# Editing an antibody Fv against a Pyrodictiaceae MarR family transcriptional regulator

Target, a MarR family transcriptional regulator from Pyrodictiaceae: MFFKTKTWRNLPLEYLILEELERRGGRARDSELYEAISGQTSATFAELLKALMKLEMQGLVEVIVVKEDVREVRLARQTR

Starting Fv, numbered sequentially along each chain: VH: EVQLVESGGGLVQPGGSLRLSCAASGFTLLFSKIHWVRQAPGKGLEWVGLILDILGFTIYDPKFQDRATISADNSKNTAYLQMNSLRAEDTAVYYCARYKGLKFDYWGQGTLVTVSS VL: DIQMTQSPSSLSASVGDRVTITCRASRDIKKYLNWYQQKPGKAPKVLIYYANKLHEGVPSRFSGSGSGTDYTLTISSLQPEDFATYYCLQHVGAILTFGQGTKVEIK

Predicted complex (target, then binder):
Amino acid sequence: MFFKTKTWRNLPLEYLILEELERRGGRARDSELYEAISGQTSATFAELLKALMKLEMQGLVEVIVVKEDVREVRLARQTR
Amino acid sequence: EVQLVESGGGLVQPGGSLRLSCAASGFTLLFSKIHWVRQAPGKGLEWVGLILDILGFTIYDPKFQDRATISADNSKNTAYLQMNSLRAEDTAVYYCARYKGLKFDYWGQGTLVTVSS
Amino acid sequence: DIQMTQSPSSLSASVGDRVTITCRASRDIKKYLNWYQQKPGKAPKVLIYYANKLHEGVPSRFSGSGSGTDYTLTISSLQPEDFATYYCLQHVGAILTFGQGTKVEIK
Repeated sequence: MFFKTKTWRNLPLEYLILEELERRGGRARDSELYEAISGQTSATFAELLKALMKLEMQGLVEVIVVKEDVREVRLARQTR
Repeated sequence: EVQLVESGGGLVQPGGSLRLSCAASGFTLLFSKIHWVRQAPGKGLEWVGLILDILGFTIYDPKFQDRATISADNSKNTAYLQMNSLRAEDTAVYYCARYKGLKFDYWGQGTLVTVSS
Repeated sequence: DIQMTQSPSSLSASVGDRVTITCRASRDIKKYLNWYQQKPGKAPKVLIYYANKLHEGVPSRFSGSGSGTDYTLTISSLQPEDFATYYCLQHVGAILTFGQGTKVEIK
């Protein structure tokens, strides 16, 4: 088993989340964000969720529980 | 309408300093990725750096790291590029641009900085 | 850092010609590549983003292709208003790099 290669994008996880949401038109499932970002950084899914909570506290995203363990993340209106 | 307007260019002596402004309208700069790009006369585009003010990010091309500072004033919806220790090779038109949706979607018209003795 | 090599540096072509401009990155940039057009005295404007997506309002004669390290801008039928300098941009990492530009002159 190999370690995941060092990320080729030396960018903060919060930045990558916002960029990916913009690429998708402003919304995505948490699993979709992780899938898209995991090839760009060594962040874990737990670290992604922590970053999403930080972004929501700052008013940059909204995190909506769709069902158990499934979340939809949306860019906040003021960042669109 | 989204608009970016650069100002603060002009003639400076070598070794001098200059602060350029990028006034934004039609969107909130605090939440936006604002980049500075310059172009020497007859030459190509050169990326200087970026700010995403709400997250406290500033990133610079290493060649400018020790003499450039990008900042913002949310109350004026304006970003700034401070350049110190100016040299003749810093003569360029300086643009600010908004990065959104994987592209620079809006640019200002640029402000000319001339560094000459 | 990532080097971007753009070719050719300049070209002359006739109205109606197919024009191809290439950019090569020193490493895989994962389609994080834009194409910009700049006319004299004006700011650049984006034509193509994410290697092959056409920006709103850009004529369909412009197209982009490529992946990995090799990317191409194609103008399928050159028009007089396409006289300009074209730049590629990689934005895969924290430091962004433009190609050196391609000046397109119309005979």

All structures and effects on binding here were computed from a model's assessment of the interface, not measured.

## VH F31S and VH L102H

The predicted effect of VH F31S with VH L102H was negative, so the starting design remained the running best. VH Phe31 in CDR-H1 had rested against target Leu60, Gln78 and Thr79, and VH Leu102 in CDR-H3 against target Glu19 and Arg23. The mutant could not be placed reliably on the target. Losing two hydrophobic contacts at once may explain this, but neither edit was tested alone.

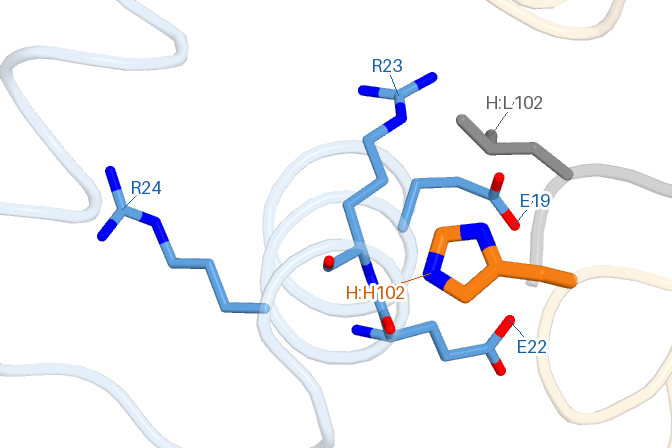
VH L102H near target Glu19, Glu22, Arg23 and Arg24, with the old side chain gray, the new one orange and target residues blue. Only one of the repeated predictions is pictured each time, with dashes for its possible hydrogen bonds; the discussion ignores those that don't recur across predictions.

## VH K100L and VL A94Y

VH K100L and VL A94Y together were expected to help, and this mutant became the running best. In CDR-L3, VL Ala94 had reached only target Leu11. Tyrosine lay against target Trp8, Leu11, Tyr15, Leu16 and Glu19 and hydrogen-bonded to Gln40, as suits a large ring with a polar tip. In CDR-H3, VH Lys100 gave up a hydrogen bond to the target Arg80 backbone, and the leucine only grazed target Glu22.

The binding pose also moved. VH Leu52 and Leu55 picked up target Tyr15, and VH Lys33 gained a salt bridge to target Glu19, while VL contacts with target Arg9 gave way to ones with Arg23. The tyrosine looked like the main contributor, though the pairing left that unproven.

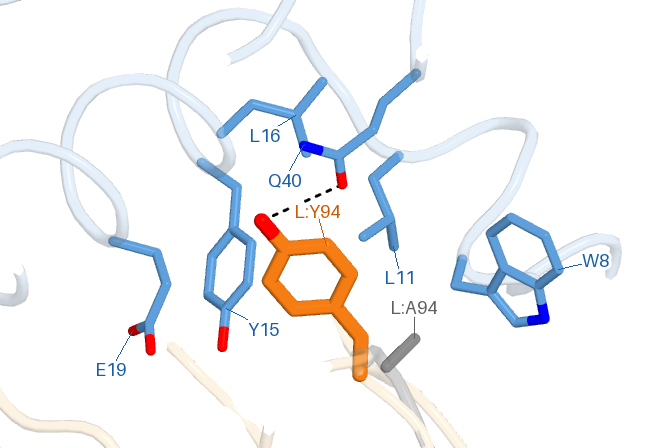
VL A94Y among target Trp8, Leu11, Tyr15, Leu16, Glu19 and Gln40, with the old binder laid onto the new pose.

## VH Y99W and VL V92E

Adding VH Y99W and VL V92E had a positive predicted effect, and both were carried forward. VH Tyr99 had hydrogen-bonded to target Glu19, whereas tryptophan merely brushed Glu22. VL residue 92 kept its backbone hydrogen bond to target Arg23. These contacts did not explain the gain, although an acidic side chain near that arginine may have been favorable.

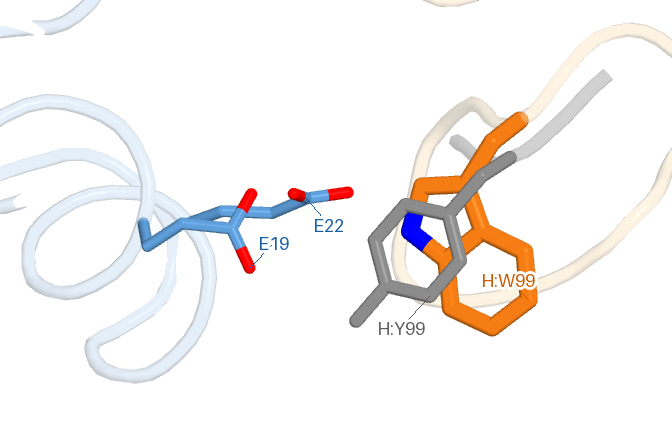
VH Y99W beside target Glu19 and Glu22.

## VH F57V

On its own, VH F57V was expected to help, and it joined the running best. VH Phe57 in CDR-H2 had touched target Leu11, Pro12 and Tyr15, and valine retained only the last two. Since the prediction improved despite the lost contact, a compact side chain perhaps fitted this surface more comfortably than the ring.

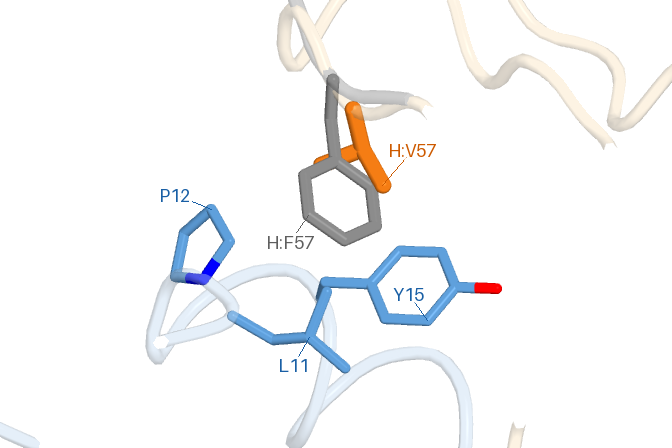
VH F57V next to target Leu11, Pro12 and Tyr15.

## VH L52Y and VL Y94H

The predicted effect of VH L52Y plus VL Y94H was roughly neutral, and neither was kept. Tyrosine at VH 52 held on to target Tyr15 and also reached Leu18. Histidine at VL 94 still touched target Leu11 and hydrogen-bonded to Glu19 and Gln40, but no longer covered Tyr15 or Leu16. Some VH contacts with target Tyr15, Gln58 and Leu60 disappeared too, so gains and losses may have canceled.

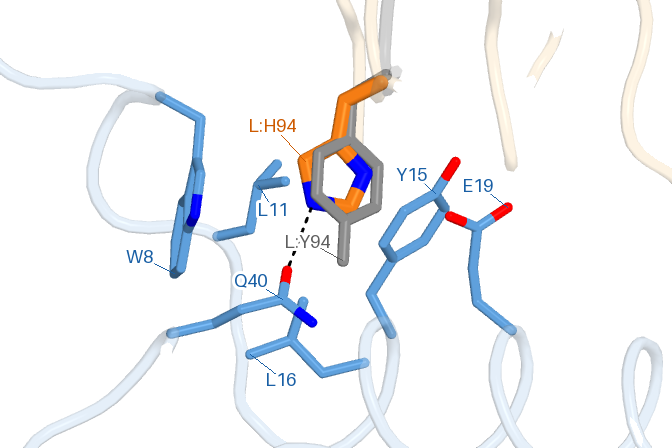
VL Y94H with target Trp8, Leu11, Tyr15, Leu16, Glu19 and Gln40.

## VH L50I and VL E92Q

VH L50I combined with VL E92Q was expected to hurt badly, and the pair was dropped. The contacts offered no explanation: VH 50 skimmed target Tyr15 either way, and the VL 92 backbone still bonded to target Arg23. Removing a negative charge near the arginine could have mattered, as could the altered branching at VH 50.

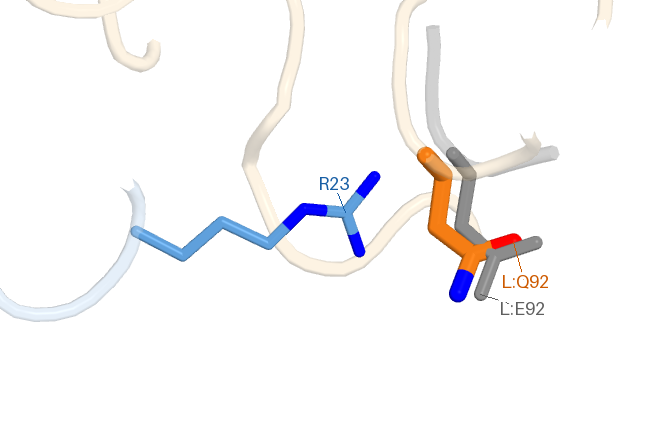
VL E92Q beside target Arg23.

## VL Y94L and VL I95P

For VL Y94L with VL I95P, the predicted effect was negative, leaving the running best unchanged. VL Leu94 touched only target Leu11, abandoning the tyrosine's contacts with Tyr15, Leu16 and Glu19 and its hydrogen bond to Gln40. Neither residue at VL 95 touched the target consistently. VH Leu52 and Val57 also lost target Tyr15, although VH Leu50 gained it. Unlike histidine, leucine offered neither a ring nor a polar group, a plausible reason for the decline.

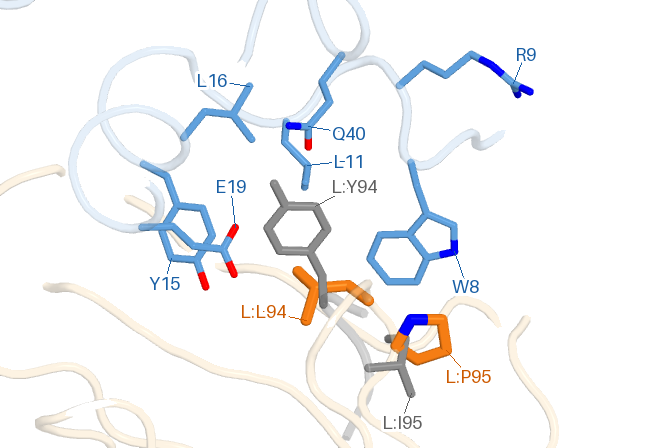
VL Y94L and VL I95P near target Trp8, Leu11, Tyr15, Leu16, Glu19 and Gln40.

## VH V57I

VH V57I was expected to hurt, so valine stayed. Isoleucine met the same target residues, Pro12 and Tyr15, but the binder settled into a different pose. With both phenylalanine and isoleucine faring worse than valine, room at this position seemed limited.

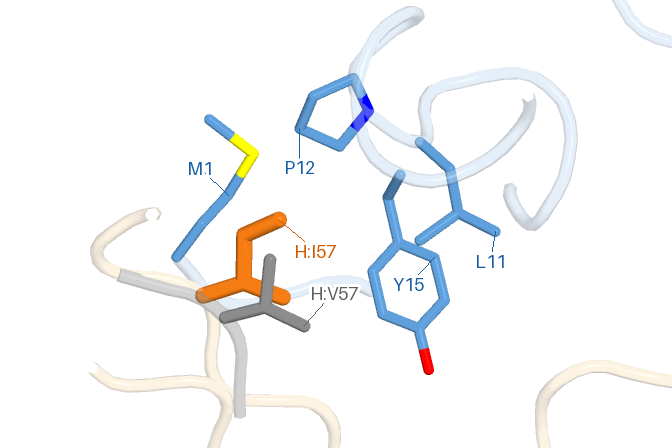
VH V57I against target Pro12 and Tyr15, with Met1 and Leu11 also drawn.

## VH I54E and VH I59M

The CDR-H2 edits VH I54E and VH I59M had a strongly negative predicted effect and were discarded. VH Ile54 had sat against target Gln58 and Leu60, and VH Ile59 against target Leu11 and Tyr15. No dependable pose emerged for the mutant. Putting a charge against a leucine may have been costly, but the more flexible methionine could have shared the blame.

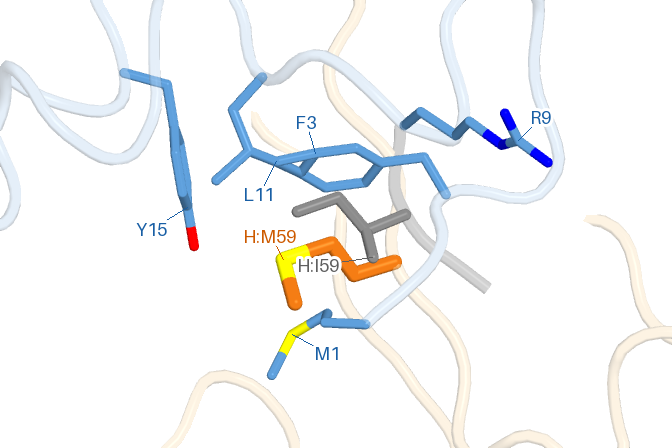
VH I59M with target Met1, Phe3, Arg9, Leu11 and Tyr15.

## VH L55R and VH G101S

Together, VH L55R and VH G101S were expected to hurt severely, and neither was retained. VH Leu55 had leaned on target Glu14 and Tyr15, while the VH Gly101 backbone had hydrogen-bonded to target Glu22. The mutant's placement was too uncertain to assign contacts. Arginine may have spoiled the nonpolar fit, or serine may have disfavored a loop shape that glycine allowed.

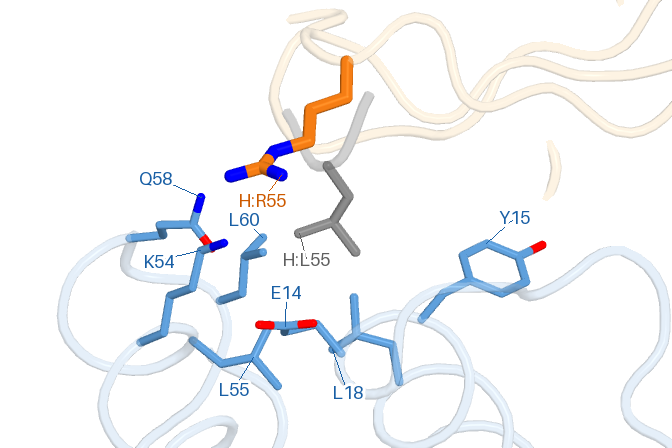
VH L55R near target Glu14, Tyr15, Leu18 and Gln58, with the mutant laid onto the earlier design's pose.

## VL Y32F

VL Y32F in CDR-L1 made little predicted difference and was not adopted. Both rings lay against target Arg23, suggesting that the hydroxyl was dispensable. That arginine gained a salt bridge with VL Glu92, but came near the like-charged VL Lys30 and lost its contacts with VH Leu102 and VL His91.

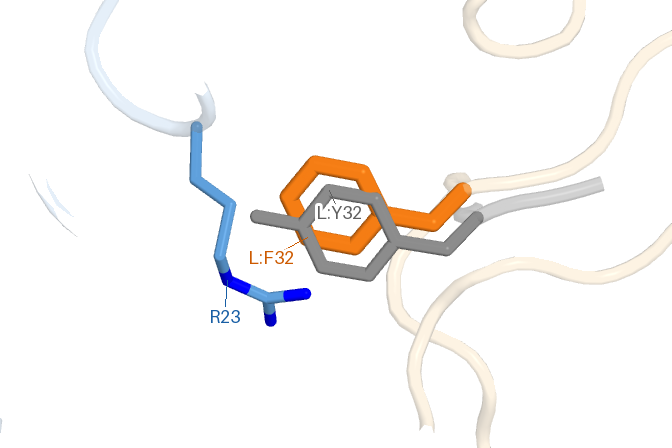
VL Y32F against target Arg23.

## VH L52E and VL Y32R

The predicted effect was sharply negative for VH L52E with VL Y32R, and the running best stood. VH Glu52 still touched target Tyr15, now with a charged side chain. VL Arg32 stayed against target Arg23 and hydrogen-bonded to its backbone, but brought two positive charges together. A VL Glu92 salt bridge to that arginine appeared, while VH Lys33, Gly101 and Leu102 lost contacts with target Tyr15, Glu22 and Arg23, respectively. Either new charge could have been responsible.

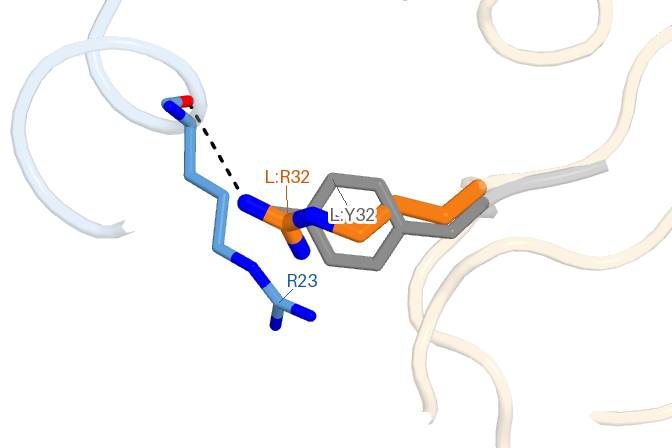
VL Y32R beside target Arg23.

## VH L100H

VH L100H was expected neither to help nor to hurt appreciably, so leucine remained. In the running best, VH Leu100 rested on target Arg80, whereas histidine made only glancing contact with target Glu22. The Arg80 contact apparently contributed little.

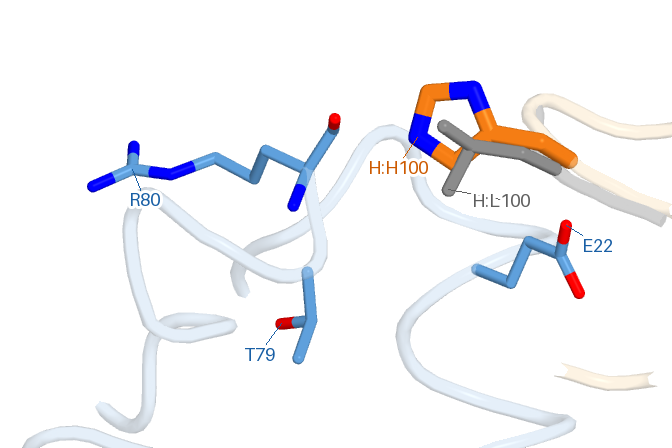
VH L100H near target Glu22, Thr79 and Arg80.

## VH S32H and VL I95P

Pairing VH S32H with VL I95P gave a positive predicted effect and a new running best. Neither original residue had a consistent target contact. VH His32 now hydrogen-bonded to the target Gln78 backbone, and VL Pro95 nestled against target Trp8, as prolines often do with aromatic rings.

VL Tyr94 gained hydrogen bonds to target Tyr15 and Glu19, and one from its backbone to Trp8, while letting go of Leu16. VH Phe31 lost target Leu60, and VH Lys33 its salt bridge to target Glu19. Either edit might have driven the gain, but the result suggested that the earlier proline mutant had suffered from losing VL Tyr94.

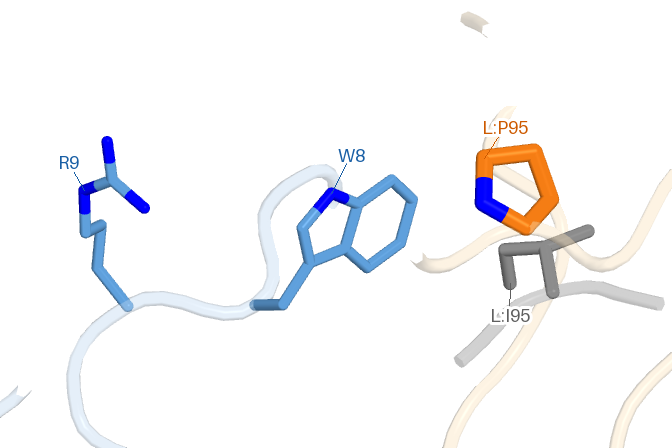
VL I95P with target Trp8 and Arg9.

## VH L55K

By itself, VH L55K was expected to hurt greatly, and it was rejected. VH Leu55 had contacted target Glu14 and Tyr15, and with lysine there the complex had no trustworthy pose. As in the arginine mutant, a positive charge did not pay off despite the nearby glutamate, which suggested that nonpolar packing mattered more here.

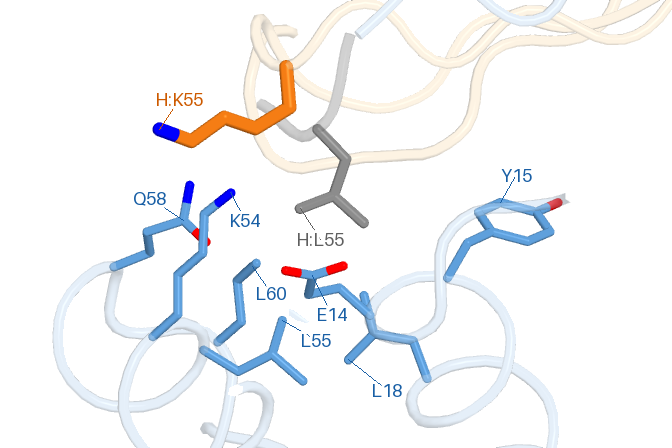
VH L55K near target Glu14, Tyr15, Leu18 and Gln58, with the mutant laid onto the earlier design's pose.

## The resulting design and what the target favored

The overall best carried VH S32H, F57V, Y99W and K100L with VL V92E, A94Y and I95P. It was predicted to be far better than the start, with a confidently modelled interface.

Final sequence: VH: EVQLVESGGGLVQPGGSLRLSCAASGFTLLFHKIHWVRQAPGKGLEWVGLILDILGVTIYDPKFQDRATISADNSKNTAYLQMNSLRAEDTAVYYCARWLGLKFDYWGQGTLVTVSS VL: DIQMTQSPSSLSASVGDRVTITCRASRDIKKYLNWYQQKPGKAPKVLIYYANKLHEGVPSRFSGSGSGTDYTLTISSLQPEDFATYYCLQHEGYPLTFGQGTKVEIK

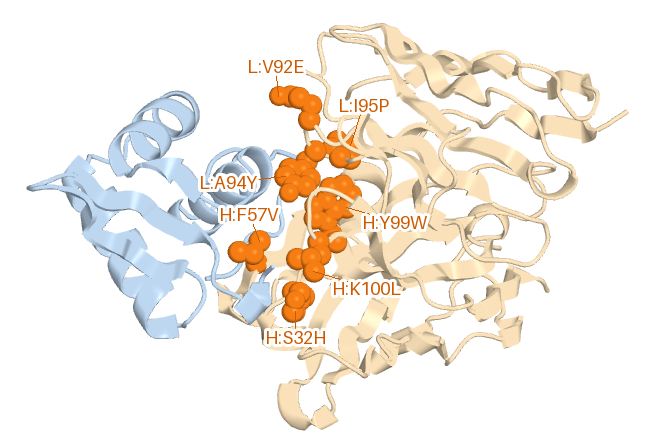
The whole final complex, with the target pale blue, the binder pale orange and side chains that differ from the start as orange spheres.

The predictions favored hydrophobic cover around target Tyr15 from VH Leu52, Leu55, Val57 and Ile59, with leucine retained at 55 and a compact residue at 57. VL 94 seemed to need a ring with a polar group, tyrosine reaching target Trp8, Tyr15 and Glu19, while VL Pro95 added packing on Trp8. VH Phe31, His32 and Ile54 covered the patch formed by target Gln58, Leu60 and Gln78.

Target Glu22 took a salt bridge from VH Lys33 and hydrogen bonds from VH Trp99 and the CDR-H3 backbone. Around target Arg23, the favored designs had an aromatic ring at VL 32, leucine at VH 102 and glutamate at VL 92, although that charge was never tested alone.

The predictions argued most directly against lysine at VH 55 and anything larger than valine at VH 57. Paired edits also cautioned against other charges in the hydrophobic CDR-H2 patch, a positive charge facing target Arg23, and a purely aliphatic side chain at VL 94.